Engineer: The target is a bacterial thioredoxin family protein, possibly one domain of a longer chain. The binder is a nanobody. Both chains are numbered sequentially from their first residue, so the nanobody numbers follow no antibody scheme.
Target sequence: MKEVKLFMFDGCPHCRRAQELIDAILAEHPEYARVPLTVIDERLHPEVADQHDYYYVPTLFVGGEKLMEGAPSREAIEKVFARAVEA
Starting nanobody: QVQLQESGGGLVQAGGSLRLSCAASGTDFSKYGMGWYRQAPGKQREWVAGITSLGRTKYADFVKGRFTISRDNAKNTVFLQMNSLKPEDTAVYYCNREYDYEPGYGGPWGKGTQVTVSS

Predicted complex (target, then binder):
Amino acid sequence: MKEVKLFMFDGCPHCRRAQELIDAILAEHPEYARVPLTVIDERLHPEVADQHDYYYVPTLFVGGEKLMEGAPSREAIEKVFARAVEA
Amino acid sequence: QVQLQESGGGLVQAGGSLRLSCAASGTDFSKYGMGWYRQAPGKQREWVAGITSLGRTKYADFVKGRFTISRDNAKNTVFLQMNSLKPEDTAVYYCNREYDYEPGYGGPWGKGTQVTVSS
Repeated sequence: MKEVKLFMFDGCPHCRRAQELIDAILAEHPEYARVPLTVIDERLHPEVADQHDYYYVPTLFVGGEKLMEGAPSREAIEKVFARAVEA
Repeated sequence: QVQLQESGGGLVQAGGSLRLSCAASGTDFSKYGMGWYRQAPGKQREWVAGITSLGRTKYADFVKGRFTISRDNAKNTVFLQMNSLKPEDTAVYYCNREYDYEPGYGGPWGKGTQVTVSS
């Protein structure tokens, strides 16, 4: 099982939607609730953000692999958590 | 309201360099990304490079490696260092505000700055 990292900033419209989708997916899928999820505000922690290769927020990593960048979709986020549990 | 002023264009021979500047006002510059666009006669305006509010950069495939975008938040200014210029780079160059969360520009266009690259 691999960690999921979400890069965002407070006030970002797509980041808010991504977090809403994550909350909904975790409520529907108890098996995903065990996945370690780290939410990183890139404006508060630029030193962490600088260690990852992305341009747009929100961006989701599973381990070191970028799986979603930019405008979120439910399908993309479900794939992120499915990938995280497969390890 | 957002106001943008591009400068630094001119006539240069192929292989030469230019540094473009874009001074922005009427916006919270530090909260937005910035981008450079260009438009040659008879062509559509095309995206050249972008920089996020945190300084992450992205380049169109055709200019990657030759151009460098940067920003100075204290001066509300974005720059485009253009090296190894080609005649195909001849265009009016524009800056605009961009978003850190999706492609596209968010403000009005300035007058731009003409770049002319002779062979």
How does the starting design sit?

Analyst: All three of its CDR loops reach a patch built mostly from target loops, plus P13 and H14 at a helix. Thioredoxin family proteins typically use a pair of nearby cysteines for redox chemistry, and C12 and C15 fit that pattern. Every structure and every binding outcome discussed here is computed, not measured.

In CDR3, the binder's Y101 lies against target residues F9, C12, P13, H14 and V57. Beside it, D100 pairs backbone to backbone with V57 but sits near the like-charged E42, E102 hydrogen-bonds to H14, and P103 rests on Y56. In CDR2, R56 packs against Y54 and Y55 and hydrogen-bonds to the backbone of A49. T52 and K58 also touch Y55, I51 gives it a backbone hydrogen bond, and L54 covers E42. In CDR1, the backbone of K31 hydrogen-bonds to R43.

Engineer: Take R56L/Y101K first. R56 holds Y54, Y55 and the A49 backbone, and Y101 fills the F9, C12, P13, H14 and V57 surface. Is this variant predicted to bind the target less well than the running best, which for now is the start?

Analyst: Yes, it is predicted to bind far less well, so the start remains the running best. The model gives no trustworthy placement for L56 or K101, so there are no new contacts to read. One likely reason is that leucine cannot hydrogen-bond as arginine does, while lysine swaps an aromatic ring for a charged chain. The two effects can't be separated.

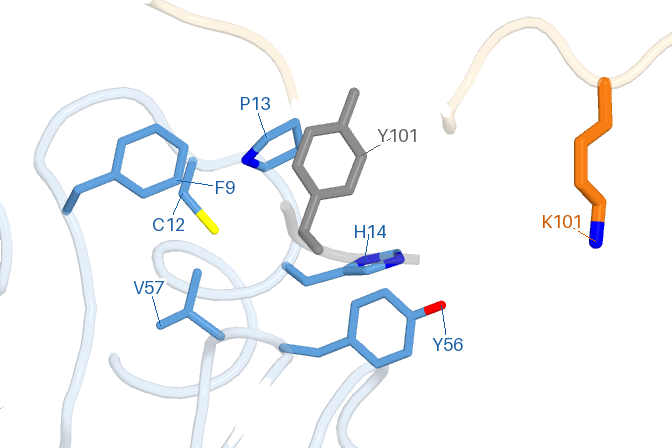
Close-up of Y101K laid onto the earlier design's pose, with the old side chain gray, the new one orange and target residues F9, C12, P13, H14, Y56 and V57 blue. Here and below, any dashes link polar atoms that lie close in one sampled model; the text counts only contacts that most of the models share.

Engineer: Next, I51T/Y101P, still on the start. I51 gives Y55 a backbone hydrogen bond, and Y101 has the broad contact just described. Should this be considered a predicted gain-of-binding variant?

Analyst: No, it is expected to lose a great deal of binding, and it is not carried forward. Neither new residue can be placed with confidence. Proline is smaller than tyrosine and has no aromatic ring, so it probably fills the surface around P13 and H14 poorly. What I51T contributes is unclear, since the bond at 51 comes from the backbone.

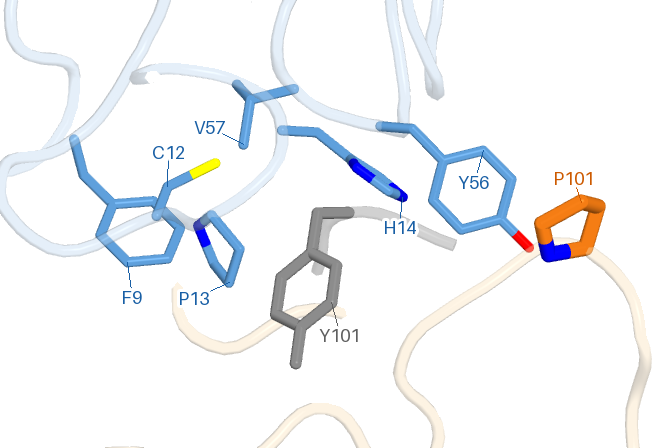
Close-up of Y101P laid onto the earlier design's pose, near target residues F9, C12, P13, H14, Y56 and V57.

Engineer: Claim: the G50L/E102L variant and the running best are predicted to bind the target about equally. G50 only just reaches Y55, and E102 hydrogen-bonds to H14. True or false?

Analyst: False; the variant is predicted to bind much worse, and the start stays in place. The interface can't be modelled reliably with these leucines. Leucine at 102 can't replace the hydrogen bond to H14, and leucine at 50 adds bulk where glycine had almost none. Either could be responsible.

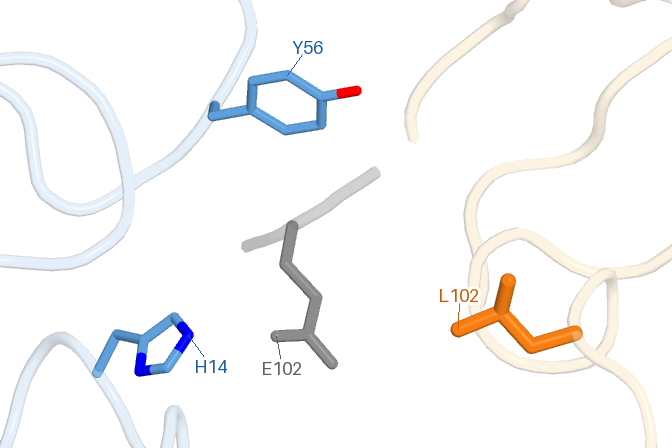
Close-up of E102L laid onto the earlier design's pose, near target residues H14 and Y56.

Engineer: Now two tyrosines in CDR2, G50Y/R56Y. G50 sits at the edge of Y55, while R56 packs on Y54 and Y55 and bonds to the A49 backbone. Any predicted binding penalty?

Analyst: Yes, a large predicted one, so the running best doesn't change. No dependable pose comes out for either tyrosine. Tyrosine is aromatic but uncharged, so it may stack without replacing what arginine offers at 56. The extra bulk at 50 is an equally plausible cause.

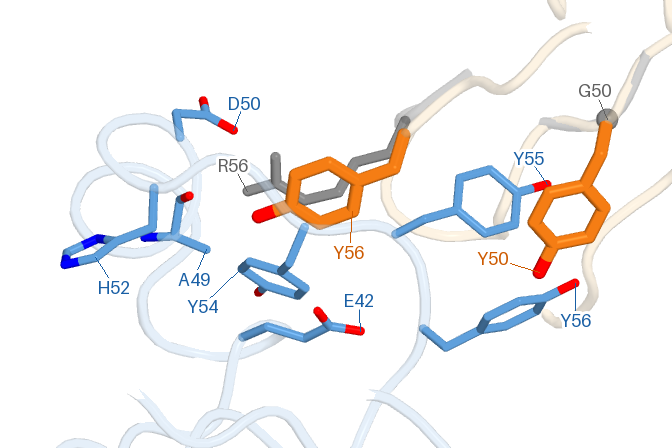
Close-up of G50Y and R56Y laid onto the earlier design's pose, with target residues including E42, A49, Y54, Y55 and Y56.

Engineer: K31R/T52V, then. K31 makes a backbone hydrogen bond to R43, and T52 packs on Y55. Weaker or stronger, by prediction?

Analyst: Stronger, by prediction, and this variant becomes the running best. R31 keeps the backbone bond, though its positive charge lies close to that of R43. V52 still packs on Y55, and the backbone of G50 now hydrogen-bonds to Y55 as well. Valine is less polar than threonine, which probably suits the aromatic ring, but the predicted gain belongs to the pair.

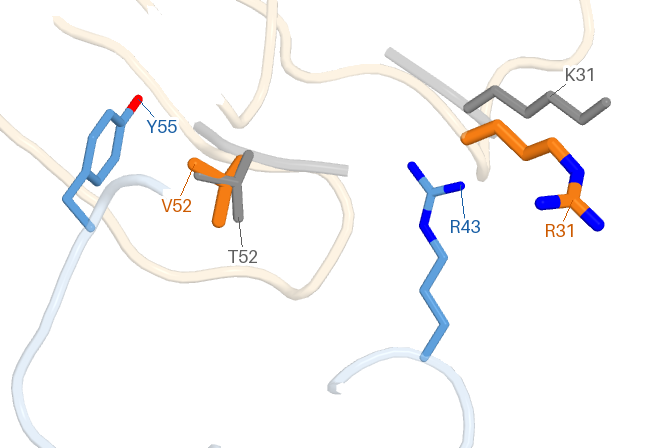
Close-up of K31R and T52V beside target residues R43 and Y55.

Engineer: On that new background, R56K/P103F. What does R56 touch now, and is the variant predicted to bind less well than the running best?

Analyst: In the running best, R56 forms a salt bridge with E42, hydrogen-bonds to Y54 and to the backbone of Y54 and Y55, and packs on both tyrosines. P103 rests on Y56. The variant is predicted to bind far less well, so it is dropped. Neither replacement settles into a position the model trusts. Lysine keeps the positive charge but has fewer hydrogen-bonding groups than arginine, so charge alone may not be enough. The larger phenylalanine at 103 could also be to blame.

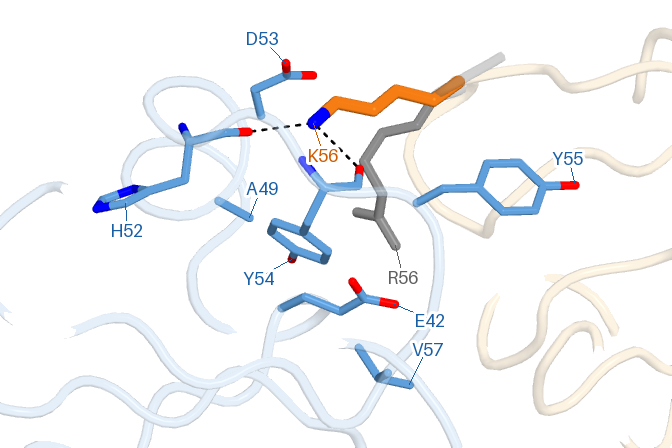
Close-up of R56K, with target residues including E42, A49, Y54, Y55 and V57.

Engineer: R56A/E102Y removes that same arginine, with its E42, Y54 and Y55 contacts, and the glutamate that bonds to H14. Should it be considered a predicted gain-of-binding variant?

Analyst: No, a heavy loss of binding is predicted, and the K31R/T52V design stays ahead. The model is unsure where A56 and Y102 would lie. Alanine is too small and nonpolar to stand in for arginine, and tyrosine lacks glutamate's negative charge. The pairing hides how much each change costs.

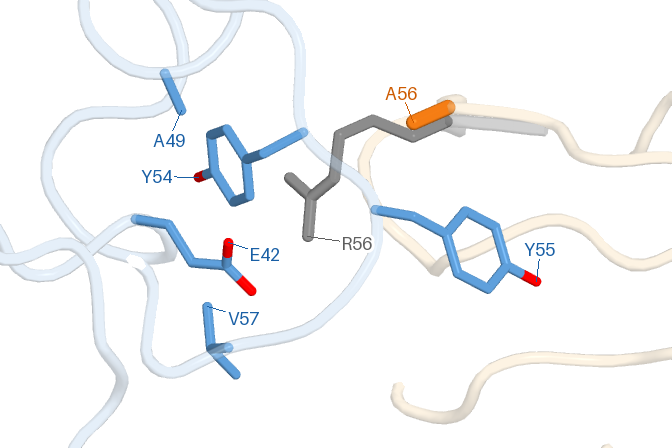
Close-up of R56A laid onto the earlier design's pose, with target residues E42, A49, Y54, Y55 and V57.

Engineer: Claim: the R56Y/D100V variant and the running best are predicted to bind about equally. R56 has the contacts you listed. What about D100, and is the claim true or false?

Analyst: D100 is now in a salt bridge with R43, keeps its backbone pairing with V57, and still sits near E42. The claim is false; binding is predicted to be much worse, and the running best holds. No new contacts can be read with confidence. The variant gives up a positive charge facing E42 and a negative charge facing R43, and uncharged residues can't restore either salt bridge.

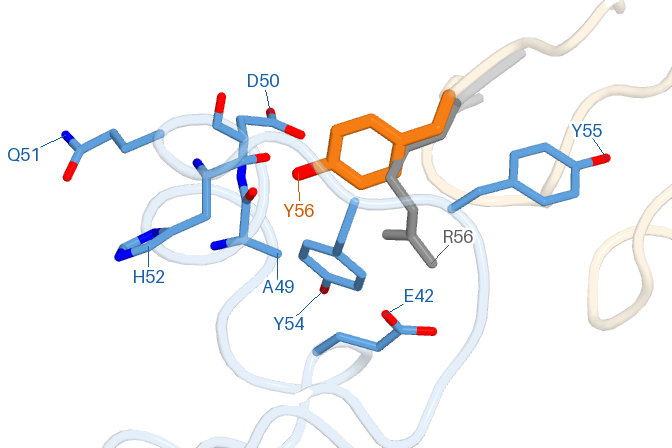
Close-up of R56Y laid onto the earlier design's pose, with target residues including E42, A49, Y54 and Y55.

Engineer: R31H/T57I next. R31 has its backbone bond to R43 with the like charges close together, and T57 grazes Y55. Any predicted binding penalty?

Analyst: Yes, a clear one is predicted, though it is smaller than the large losses so far. The running best is kept. H31 has only a marginal contact with R43, and the hydrogen bond is gone, which may explain part of the drop. I57 touches Y55 as lightly as threonine did, so the contacts don't show what it does.

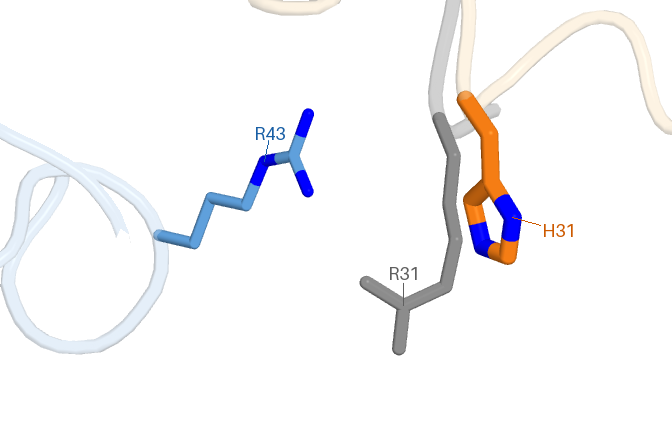
Close-up of R31H beside target residue R43.

Engineer: V52A/P103N: V52 packs on Y55, and P103 on Y56. Weaker or stronger, by prediction?

Analyst: Much weaker, according to the prediction, so nothing is carried forward. The modelled interface is too uncertain to show what A52 or N103 touches. Alanine offers less nonpolar surface to Y55, and asparagine is more polar than proline against Y56. Both changes could hurt, and neither is isolated.

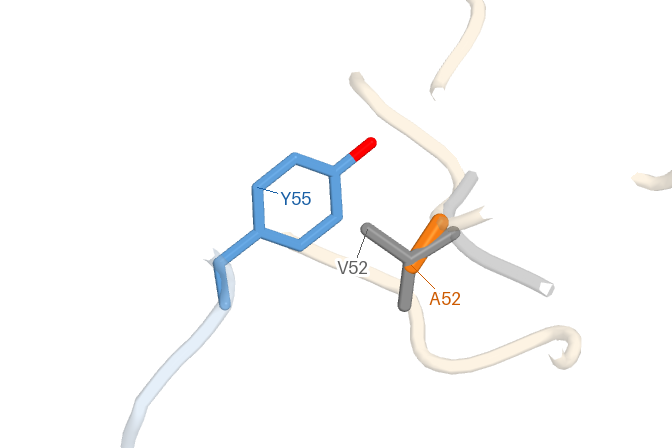
Close-up of V52A beside target residue Y55.

Engineer: S53N/L54F stays in CDR2. S53 lies at the margin of R43, and L54 packs on E42. Is it predicted to bind less well than the running best?

Analyst: Yes, it is predicted to bind far less well, and the running best is unchanged. Neither side chain gets a believable position. Both replacements are larger than the originals, so crowding is a possible cause, but the contacts can't confirm it.

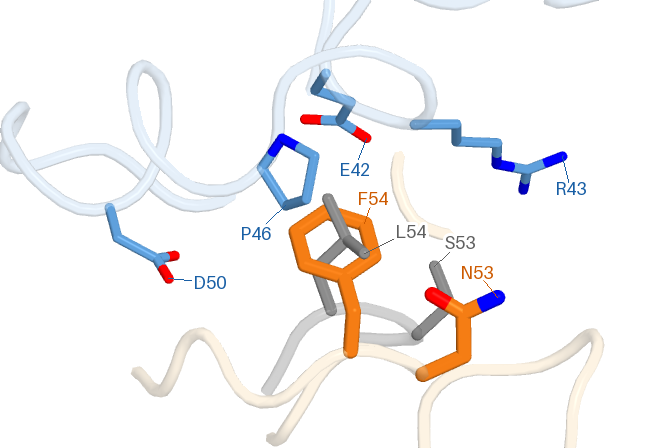
Close-up of S53N and L54F, with target residues E42, R43, P46 and D50.

Engineer: T57A/Y101W: T57 skims Y55, and Y101 covers F9, C12, P13, H14 and V57. Should this be considered a predicted gain-of-binding variant?

Analyst: Yes, it is predicted to gain binding, and it becomes the running best. W101 packs on the same target residues as the tyrosine did, and A57 still only skims Y55. The contacts therefore don't directly explain the gain. Tryptophan's larger aromatic surface is the likelier reason, but a contribution from T57A can't be ruled out.

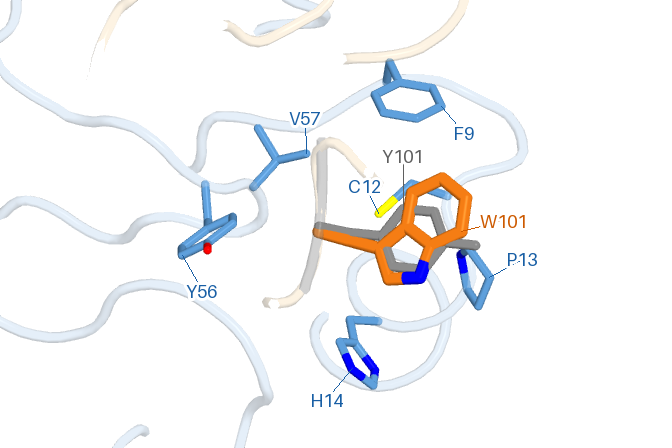
Close-up of Y101W, with target residues F9, C12, P13, H14, Y56 and V57.

Engineer: Claim: the L54D/D100I variant and this new running best are predicted to bind about equally. L54 packs on E42. D100 pairs with V57 and forms the salt bridge with R43, close to E42. True or false?

Analyst: False; it is predicted to bind much worse, and the running best stands. The model can't settle on a pose for D54 or I100. Aspartate at 54 would put a negative charge near E42, while isoleucine at 100 gives up the charge that pairs with R43. Both are unfavorable on simple charge grounds.

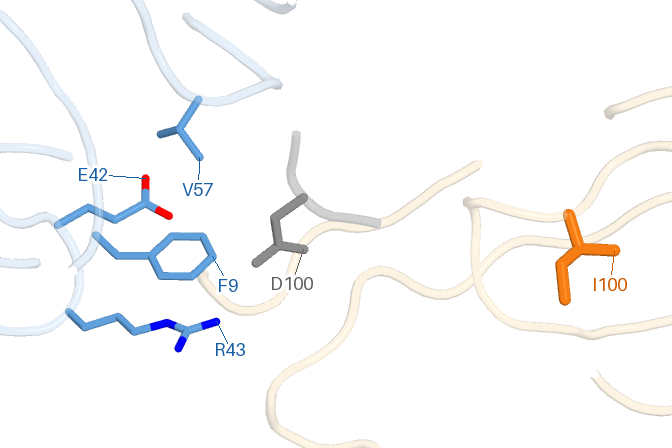
Close-up of D100I laid onto the earlier design's pose, with target residues F9, E42, R43 and V57.

Engineer: K58N/W101Y puts tyrosine back at 101. K58 packs on Y55, and W101 covers the F9 to V57 surface. Any predicted binding penalty?

Analyst: Yes, a large predicted penalty, so the tryptophan stays. This time the contacts are readable. N58 still packs on Y55, but Y101 no longer reaches F9, and D100 loses its salt bridge with R43. The smaller aromatic ring probably covers less here, although K58N may share the blame.

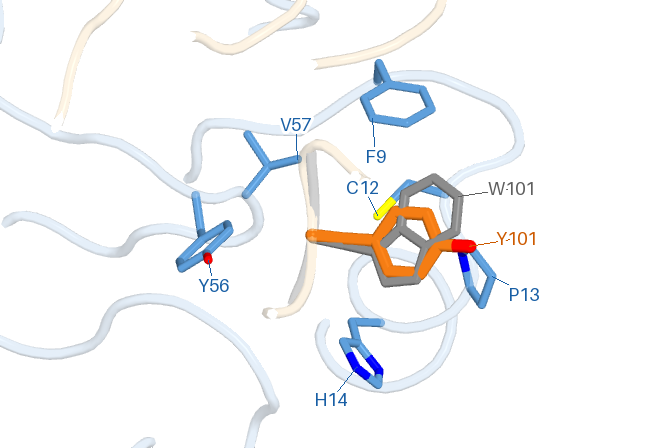
Close-up of W101Y, with target residues F9, C12, P13, H14, Y56 and V57.

Engineer: D100V/P103A: D100 has its salt bridge to R43 and backbone pairing with V57, and P103 rests on Y56. Weaker or stronger, by prediction?

Analyst: Weaker, by a wide margin in the predictions, and the running best is kept. Neither new residue can be located reliably. Valine would take a negative charge away from E42, but it also can't form the salt bridge with R43. Alanine offers Y56 less surface than proline.

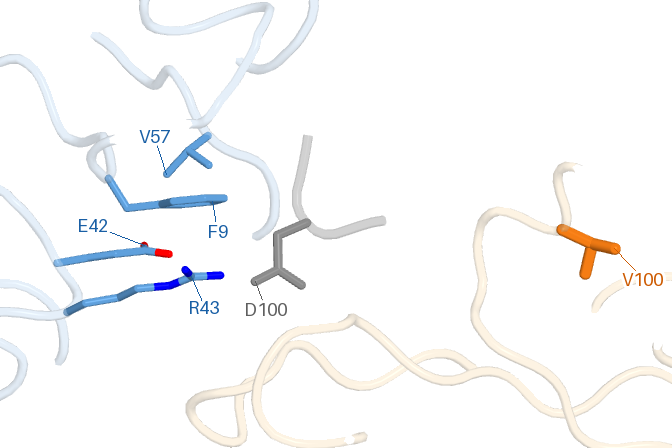
Close-up of D100V laid onto the earlier design's pose, with target residues F9, E42, R43 and V57.

Engineer: R31F/E102T: R31 holds R43 through its backbone, and E102 hydrogen-bonds to H14. Is it predicted to bind less well than the running best?

Analyst: Yes, it is predicted to bind far less well, and it is set aside. F31 has only slight contact with R43, and T102 only slight contact with H14 and Y56, so both hydrogen bonds are lost. The backbone of W101 gains one to H14, which evidently doesn't compensate in the model. Threonine is shorter than glutamate and uncharged, which may be why it can't hold H14.

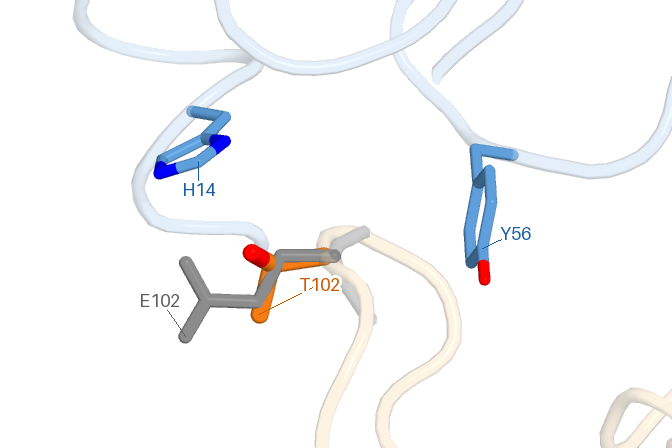
Close-up of E102T beside target residues H14 and Y56.

Engineer: R56H/Y99V: R56 has its E42 salt bridge and its hold on Y54 and Y55, and Y99 lies at the fringe of Y56. Should it be considered a predicted gain-of-binding variant?

Analyst: No, it is modelled as a severe loss of binding, and the running best survives. The contacts of H56 and V99 can't be trusted. Histidine is smaller than arginine and less reliably charged, so it is probably a poor partner for E42. The effect of Y99V remains unknown.

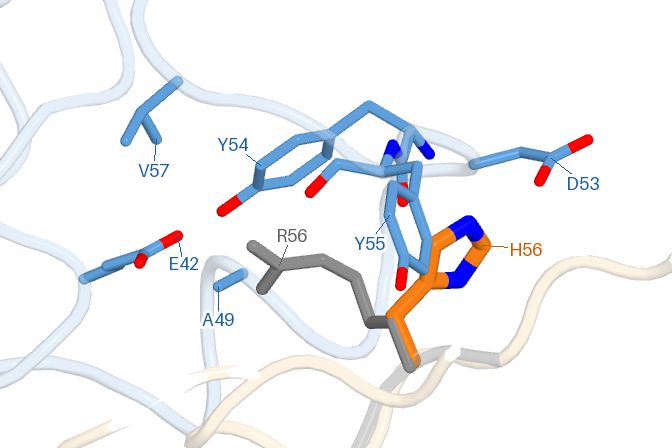
Close-up of R56H laid onto the earlier design's pose, with target residues including E42, A49, Y54, Y55 and V57.

Engineer: That is the last variant. Which design comes out on top?

Analyst: The one carrying K31R, T52V, T57A and Y101W, which is predicted to bind better than the start. Whether it really binds is unknown.
Final nanobody: QVQLQESGGGLVQAGGSLRLSCAASGTDFSRYGMGWYRQAPGKQREWVAGIVSLGRAKYADFVKGRFTISRDNAKNTVFLQMNSLKPEDTAVYYCNREYDWEPGYGGPWGKGTQVTVSS

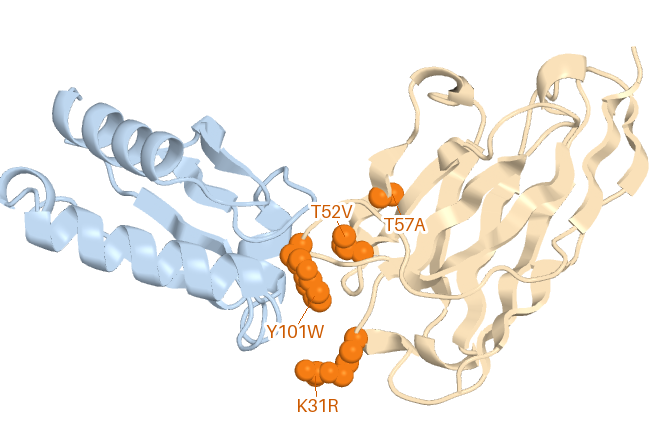
The whole final complex, with the target pale blue, the binder pale orange and the side chains that differ from the start shown as orange spheres.

Engineer: So what does this target want from a binder?

Analyst: The predictions favor a large aromatic residue at 101, against F9, C12, P13, H14 and V57. Tryptophan looks better than tyrosine, while lysine and proline both sat in failing variants. At 56 they favor arginine, which can pair with E42 and hold Y54 and Y55 together. Leucine, lysine, alanine, tyrosine and histidine all came with large predicted losses, always beside a second mutation.

At 100, the predictions favor keeping aspartate for R43 despite its closeness to E42, because valine and isoleucine did badly. At 102, they favor glutamate for H14, since leucine, tyrosine and threonine all fared poorly. Proline at 103 seems worth leaving against Y56. Those lessons also rest on paired mutations.

Around Y55, a small nonpolar valine at 52 looks suitable, and glycine at 50 seems safer than something bulky. Leucine at 54 is favored over phenylalanine or aspartate near E42. At 31, arginine is favored over histidine or phenylalanine, but what seems to matter is the backbone bond to R43, not the added charge. Alanine at 57 is acceptable, with its own effect unresolved.

Above all, the predictions advise against removing the charges that meet E42 and R43, or shrinking the aromatic residue at 101. Testing the mutations singly would show which of these lessons hold on their own.